Researcher: A lysine on one loop of our target, an N-acetylmuramoyl-L-alanine amidase from Bacillota, meets both CDR2 and CDR3 of our nanobody.

The target sequence is: MADRIQDFIPAGRNNRPGTAIQGPNYVTVHDTANSSKGANALSHAKYLKGSAAAALPVSWHFTVDDTRVVQHLPVSEHGWHAGDGNGPGNRGSIGIEICENADGIRSKAEANAAALIAGLLRQLGLPITAVVQHNRWSGKNCPHTFRSRPDGWESFLQQIKALLGDPVEPEPKPEPEPEKPEEEGEPMTEAERQQFDALVKRVTELEAKHSMAVPAWAKTAVVAAVAAGVIDTPEGGSLDFYRLLTVLYRKGLL

The starting binder is: EVQLVESGGGLVQPGGSLRLSCAASGFTFSSYDMGWFRQAPGQEREFVAAIWSDGGGTDYSDSAEGRFTISRDNAKNTVYLQMNSLKPEDTGVYFCARIVLHDHLFPEPVWGQGTQVTVSS

Structure prediction before any mutation:
């Protein structure tokens, strides 16, 4: 469980404008892009409070590493993190930086960020669609870690969604989704219905490949991996997960 | 060595325009953010404009917004500040700076020598 620390930039500096945030309407995700040893959340707090940063248009709300979440600005104030001047990224979003320090565990930093974001979405009454990349605002290749991995961003959003799905009383039926290709006032054409059905089928197929029961052909490899202590959750893996475990088992690496 | 050489300053009447240039050398220009700052006598250096290394992001101080435009040409290793509708309070020494806004490597800014801008009748 990550430690939560408030360590605010001193008021009255260029990097803490003191102006109220608009909304906020978004949560913007960044990578720190600093792989140096020791470049953790506390080091970023020292930087933001230091004289070099004080003169610059640089600030954000949270830095997250594998052990800590450090808050640099109140969520009621805007920062300088999106590169969009007075645009909705700087003025209307909570900025979150996820550390890449060499002595940290990036997957744990990502998990800590997902938990923070889920809490922020609940606190602020924001939907998952409010979670955006820095790229949205300025076109920068950021957060590069998620952008360079196949399905990296979608997987991160799913981590957040999983945390949001915990004990909310479900409606007995899902609320109809108005954002599907429906224009109220006109029924869907036959072509639009066919496209919708095909998308539903495709999503179902993709979900089945991303979370499945342990296949019979992988059971021996999974048992070996659990016994070796290299995995702790044998059920619900993806097809590719079980294929790779089986390869490792066949090579004697489990 | 890192070198930043500003030019284009001068004397101009209120309402006039100037274009500042900053020629950079001694580092990989396209990897760094750049900024313009200014300092009047007896005052602390203040932020004017910044441009991110990837060319997509710009930030302006409240006093510069709408009047000044920062730009960069990575092929020429040059950053520019187009200053329009100049006012006497814009008077000061303008400094180009190599800065880091987004990669958080924690380097100190590197400052140029400055170019004088004077706005008066």
């Amino acid at each position: 469980m990550a430690d939560r620390i408030q360590d605010f930039i001193p008021a009255g500096r260029n990097n803490r404008p003191g102006t109220a945030i608009q909304g906020p309407n978004y949560v913007t995700v960044h990578d720190t892009a600093n792989s140096s040893k020791g470049a953790n959340a506390l080091s970023h707090a020292k930087y933001l409070k230091g004289s070099a940063a004080a003169a610059l248009p640089v600030s954000w709300h949270f830095t997250v590493d594998d052990t800590r979440v450090v808050q640099h600005l109140p969520v009621s104030e805007h920062g300088w993190h999106a590169g969009d001047g007075n645009g909705p990224g700087n003025r209307g979003s909570i900025g979150i930086e996820i550390c890449e320090n060499a002595d940290g565990i990036r997957s744990k930093a990502e998990a800590n960020a997902a938990a923070l974001i889920a809490g922020l979405l609940r606190q602020l009454g924001l939907p998952i669609t409010a979670v955006v990349q820095h790229n949205r605002w300025s076109g920068k290749n950021c957060p590069h870690t998620f952008r360079s991995r196949p399905d990296g961003w979608e997987s991160f959003l799913q981590q957040i969604k999983a945390l949001l799905g915990d004990p909310v009383e479900p409606e007995p039926k899902p609320e109809p989704e108005p954002e599907k290709p429906e224009e109220e006032g006109e029924p869907m054409t036959e072509a639009e219905r066919q496209q919708f059905d095909a998308l539903v089928k495709r999503v179902t197929e993709l979900e089945a490949k991303h979370s499945m029961a342990v296949p019979a052909w992988a059971k021996t490899a999974v048992v070996a991996a659990v016994a070796a202590g290299v995995i702790d959750t044998p059920e619900g893996g993806s097809l590719d997960f079980y294929r790779l475990l089986t390869v490792l088992y066949r090579k004697g690496l489990l | 060595e890192v070198q930043l050489v500003e030019s284009g300053g001068g004397l101009v009447q209120p309402g006039g325009s100037l274009r500042l240039s900053c020629a950079a050398s001694g580092f990989t220009f396209s990897s760094y953010d750049m900024g313009w700052f200014r300092q009047a006598p007896g005052q602390e250096r203040e932020f004017v404009a910044a441009i991110w290394s990837d060319g997509g992001g710009t930030d302006y101080s409240d006093s510069a917004e709408g009047r000044f435009t920062i730009s960069r040409d990575n092929a020429k290793n040059t950053v520019y500040l187009q200053m329009n509708s100049l006012k006497p309070e814009d008077t000061g020494v303008y400094f180009c700076a190599r800065i880091v806004l987004h990669d958080h490597l924690f380097p100190e800014p590197v400052w140029g020598q400055g170019t004088q801008v004077t706005v008066s009748s």

Modeller: Every structure and binding effect here is computed from modelled interfaces, not measured. Numbering is sequential along each chain, with no antibody scheme. Each variant is compared with its parent, the best design so far.

Researcher: Binder F106, in CDR3, rests against H44 and Y47 on a target helix. Should F106P bind worse or better than the parent?

Modeller: Far worse, by prediction. No reliable bound arrangement emerges. Proline removes the aromatic ring and constrains the backbone, and either could spoil the fit against the helix.

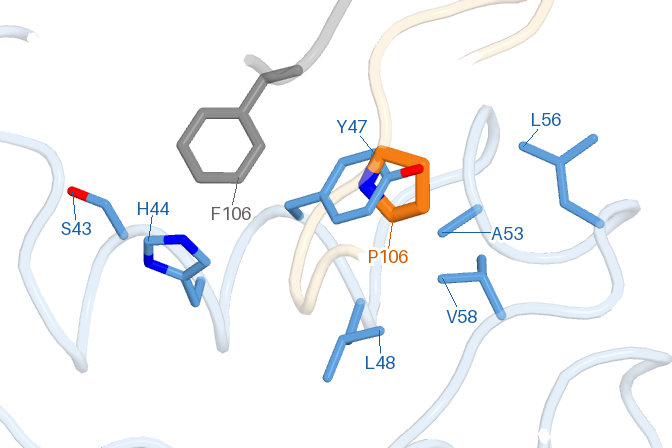
F106P laid onto the parent's pose near target H44 and Y47, with the old side chain gray, the new one orange and target residues blue. Only one of the repeated predictions is pictured each time, with dashes for its possible hydrogen bonds; some don't hold up in repeat predictions, and the text doesn't count them.

Researcher: In CDR2, D54 lies against that target lysine, K140. Does D54W enhance affinity?

Modeller: No, predicted affinity is diminished. Tryptophan reaches target S138 and G139 as well as K140, but a negative charge probably suits the lysine better than extra bulk does.

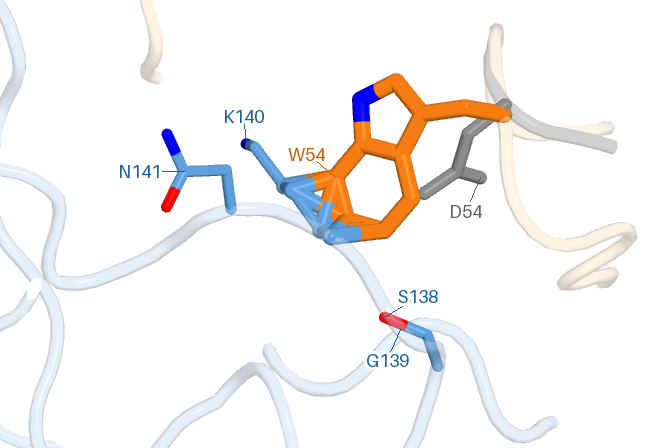
D54W near target S138, G139 and K140, with the parent laid onto the new pose.

Researcher: CDR3's L105 contacts target N34. What consequence does L105I have?

Modeller: Essentially none for predicted binding, so the parent stays. Isoleucine only grazes N34, suggesting that leucine's packing there contributes little.

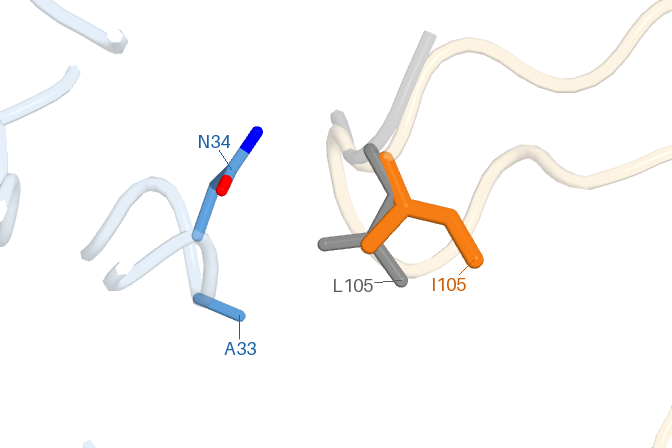
L105I beside target A33 and N34.

Researcher: H102, also in CDR3, hydrogen-bonds through its backbone to target K140. Is binding lower or higher after H102Q?

Modeller: Much lower, as modelled, with no dependable pose. Glutamine has the same backbone, so the histidine ring itself probably matters.

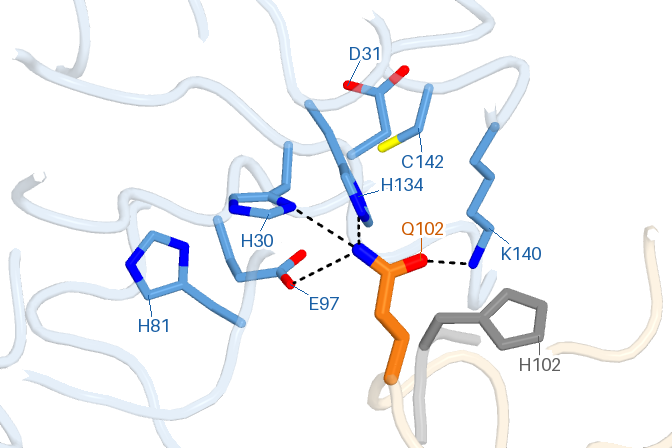
H102Q among target H30, D31, E97, H134 and K140.

Researcher: T58 in CDR2 makes backbone-to-backbone hydrogen bonds with target G83 and G85, while D103 in CDR3 touches target A33. True or false: T58H/D103G would impair recognition?

Modeller: False; recognition is predicted to improve, and this becomes the parent. H58 keeps the backbone bonds, and G103 just brushes target T32, A33 and N34. Binder H102 gains hydrogen bonds to target E97 and the backbone of D31. Glycine may let the loop seat H102 better, but neither mutation can be credited alone.

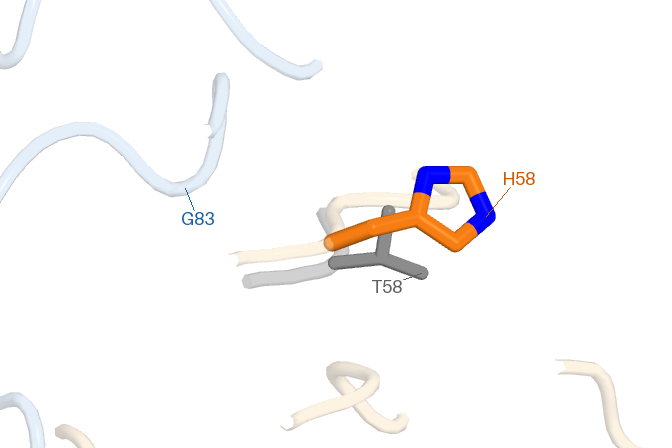
T58H beside target G83.

Researcher: P109 in CDR3 sits against target A52 and L56. Would P109Y bind any differently?

Modeller: Yes, far more weakly in the prediction, which cannot place the binder with confidence. Tyrosine may be too large for this nonpolar spot, or the loop may need proline's rigidity.

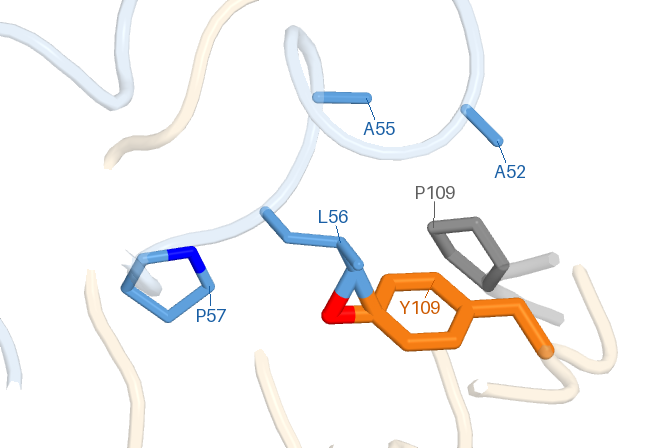
P109Y near target A52, A55, L56 and P57.

Researcher: G55 in CDR2 skims target S138, G139 and K140, and CDR3's H104 has no consistent contact in this parent. Should G55R/H104D bind worse, or hold its own?

Modeller: It is expected to bind far worse. R55 grazes target S138, and D104 grazes T32, A33 and N34. Binder H102 gains contact with target H81 but loses its bond to D31. That loss, or a positive charge near K140, could contribute, though the mutations' effects cannot be separated.

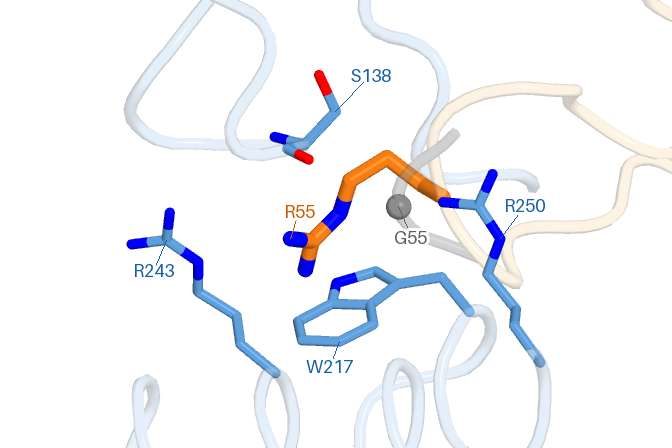
G55R with target S138, W217, R243 and R250, the parent laid onto the new pose.

Researcher: In CDR3, G103 lightly touches target T32, A33 and N34, as L105 does N34 and S36. Does G103T/L105I show enhanced affinity?

Modeller: No, computed affinity falls. T103 settles against target A33, while I105 brushes N34. Binder H104 gains contacts with target T32 and N34, but H102 trades its bonds to D31 and E97 for a backbone bond to K140. Since L105I was neutral in the earlier parent, losing glycine's flexibility is the likelier cause.

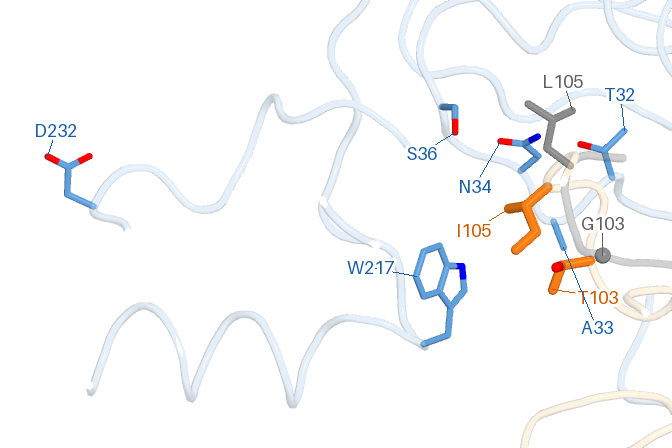
G103T/L105I beside target T32, A33, N34 and S36.

Researcher: Binder L105 therefore still skims target N34 and S36. What does L105H do to binding?

Modeller: Predicted binding becomes stronger, and the mutation is carried forward. H105 hydrogen-bonds to S36. This polar loop seems to reward a hydrogen-bonding side chain, which neither leucine nor isoleucine offers.

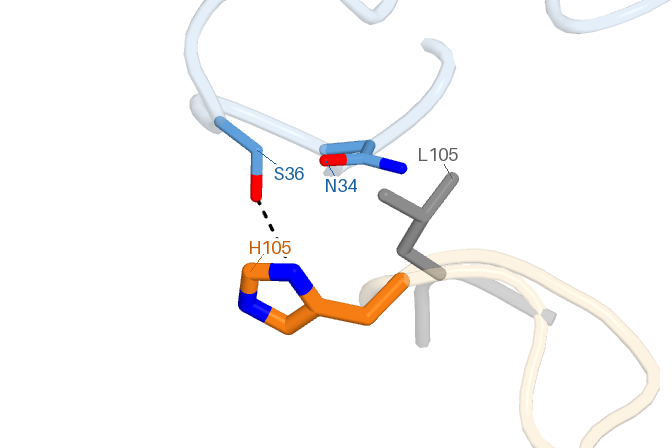
L105H beside target N34 and S36.

Researcher: D59 in CDR2 lies against target W80 and G83, and hydrogen-bonds to N90 and the backbone of G85. Is binding lower or higher after D59Y?

Modeller: Far lower, by prediction. Tyrosine contacts W80, G83 and G85 but makes neither hydrogen bond. Elsewhere, binder F37 shifts from target L56 to A55, and H102 loses its bonds to D31 and E97. New contacts from binder W52 to target S138 and from D62 to T19 apparently cannot compensate.

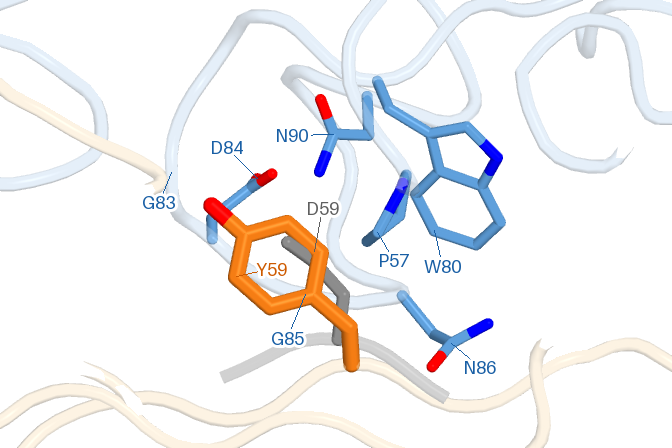
D59Y among target W80, G83, G85 and N90.

Researcher: P107 in CDR3 hardly reaches target A52. True or false: P107E would impair recognition?

Modeller: False; modelled recognition improves, making this the parent. E107 is still only in faint contact with A52. However, binder E108 now hydrogen-bonds to target S51 and rests on A52, and framework W111 meets target A55. Removing proline may free the neighbours to reach this loop.

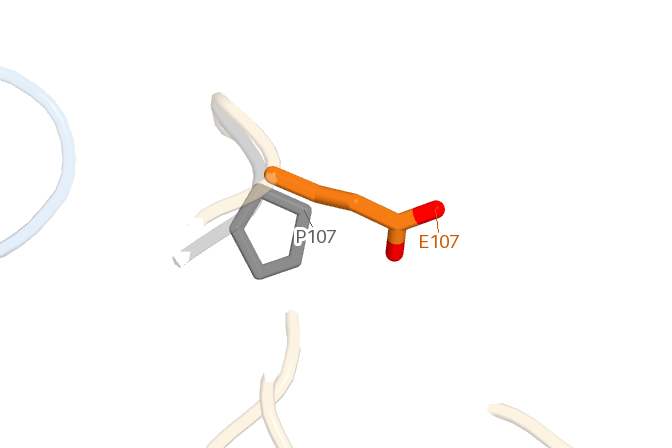
P107E with the parent laid onto the new pose and no target residue close enough to draw.

Researcher: S53 in CDR2 has no stable target contact, and binder E107 grazes target A52. Would S53Y/E107D bind any differently?

Modeller: Yes, it is predicted to bind much more weakly. Y53 and D107 only brush target K140 and A52, respectively. Binder A50 gains contact with target P57, but D54 loses the salt bridge it makes to K140 in the parent, and H102 loses its bonds to D31 and E97. Either the bulky ring or the shorter acid could be displacing the loops.

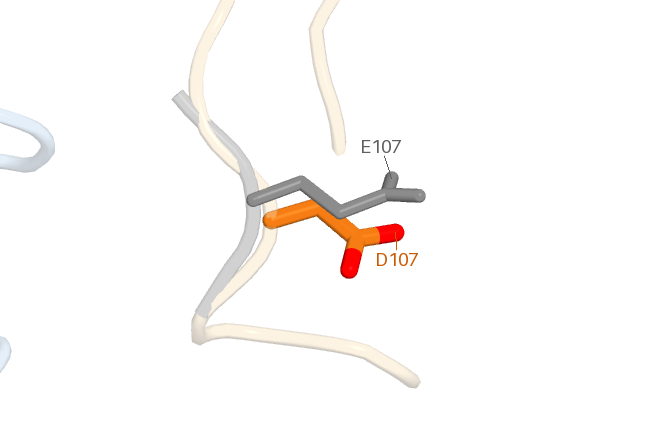
E107D, with no target residue near enough to show.

Researcher: Binder P109 still rests on target A52 and L56. Should P109D bind worse or better than the parent?

Modeller: Far worse, as computed, with no trustworthy pose. A charge suits that nonpolar patch poorly, but tyrosine also fares badly, so proline's compact, rigid ring is probably what counts.

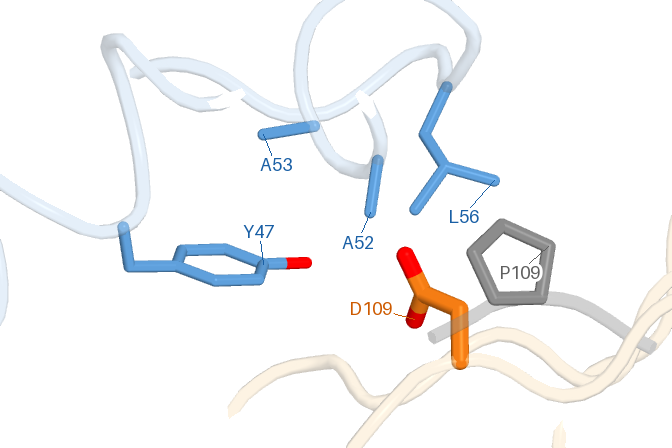
P109D near target Y47, A52 and L56.

Researcher: I99 in CDR3 also contacts target L56. Does I99L enhance affinity?

Modeller: No, predicted affinity drops sharply. Leucine still meets L56, and binder L101 joins it, so local contacts do not explain the drop. Farther away, binder F47 loses target W80, D54 its salt bridge to K140, and H102 its bond to D31. Different branching may shift how the whole binder sits.

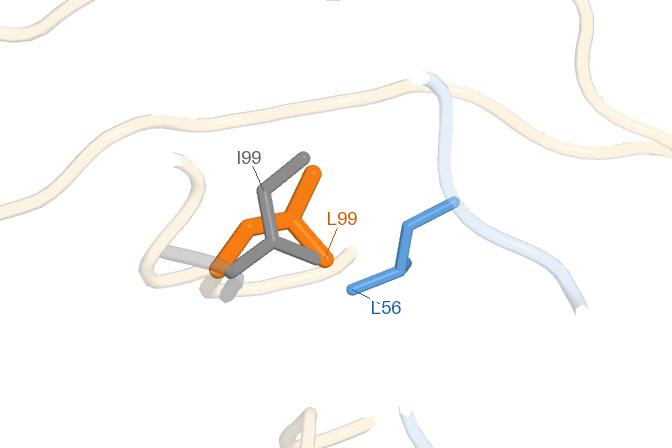
I99L beside target L56.

Researcher: Binder D59 contacts target W80, G83 and G85, with hydrogen bonds to N90 and the G85 backbone. What consequence does D59Q have?

Modeller: Modelled binding becomes much weaker. Glutamine keeps W80 and the N90 bond but loses the G85 bond. Binder F47, D54 and E108 also lose their respective interactions with target W80, K140 and S51. Together with D59Y, this suggests that the glycine-rich loop needs aspartate's short reach and charge.

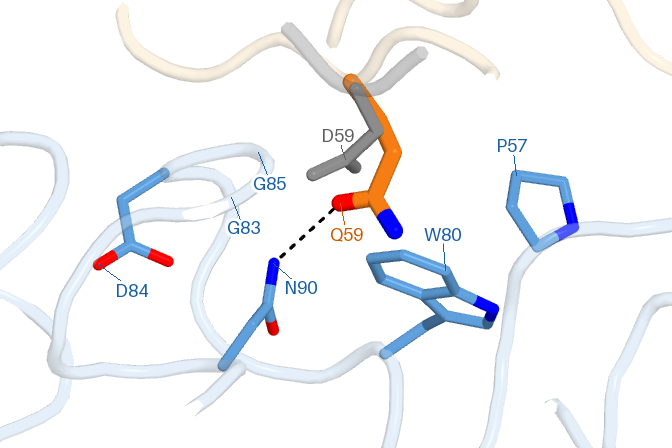
D59Q among target W80, G83, G85 and N90.

Researcher: Which design ranks highest overall?

Modeller: T58H/D103G/L105H/P107E, which is predicted to bind far better than the start and has a confidently modelled interface. In that model, H105 hydrogen-bonds to target N34 instead of S36, so its exact partner is uncertain.

Its sequence is: EVQLVESGGGLVQPGGSLRLSCAASGFTFSSYDMGWFRQAPGQEREFVAAIWSDGGGHDYSDSAEGRFTISRDNAKNTVYLQMNSLKPEDTGVYFCARIVLHGHHFEEPVWGQGTQVTVSS

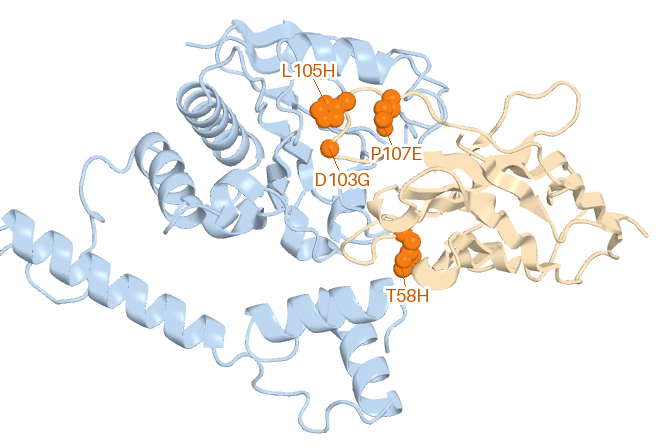
The final complex, with the target pale blue, the binder pale orange and side chains that differ from the start as orange spheres.

Researcher: What does this target want from a binder?

Modeller: The predictions favor precise polar contacts beside closely fitted nonpolar ones. In CDR2, that means a short acid at 59 for target G85 and N90, an acid at 54 for K140, and backbone pairing from 58 to G83 and G85. In CDR3, they favor H102 bonded to target D31 and E97, the aromatic F106 against H44 and Y47, the branched I99 against L56, and the compact P109 against A52 and L56.

They also favor a hydrogen-bonding side chain at binder position 105, glutamate over proline at 107, and glycine at 103 together with histidine at 58. They argue against bulky rings at 54, 59 and 109, proline at 106, and any mutation, however conservative it looks, that loosens the hydrogen bonds of H102.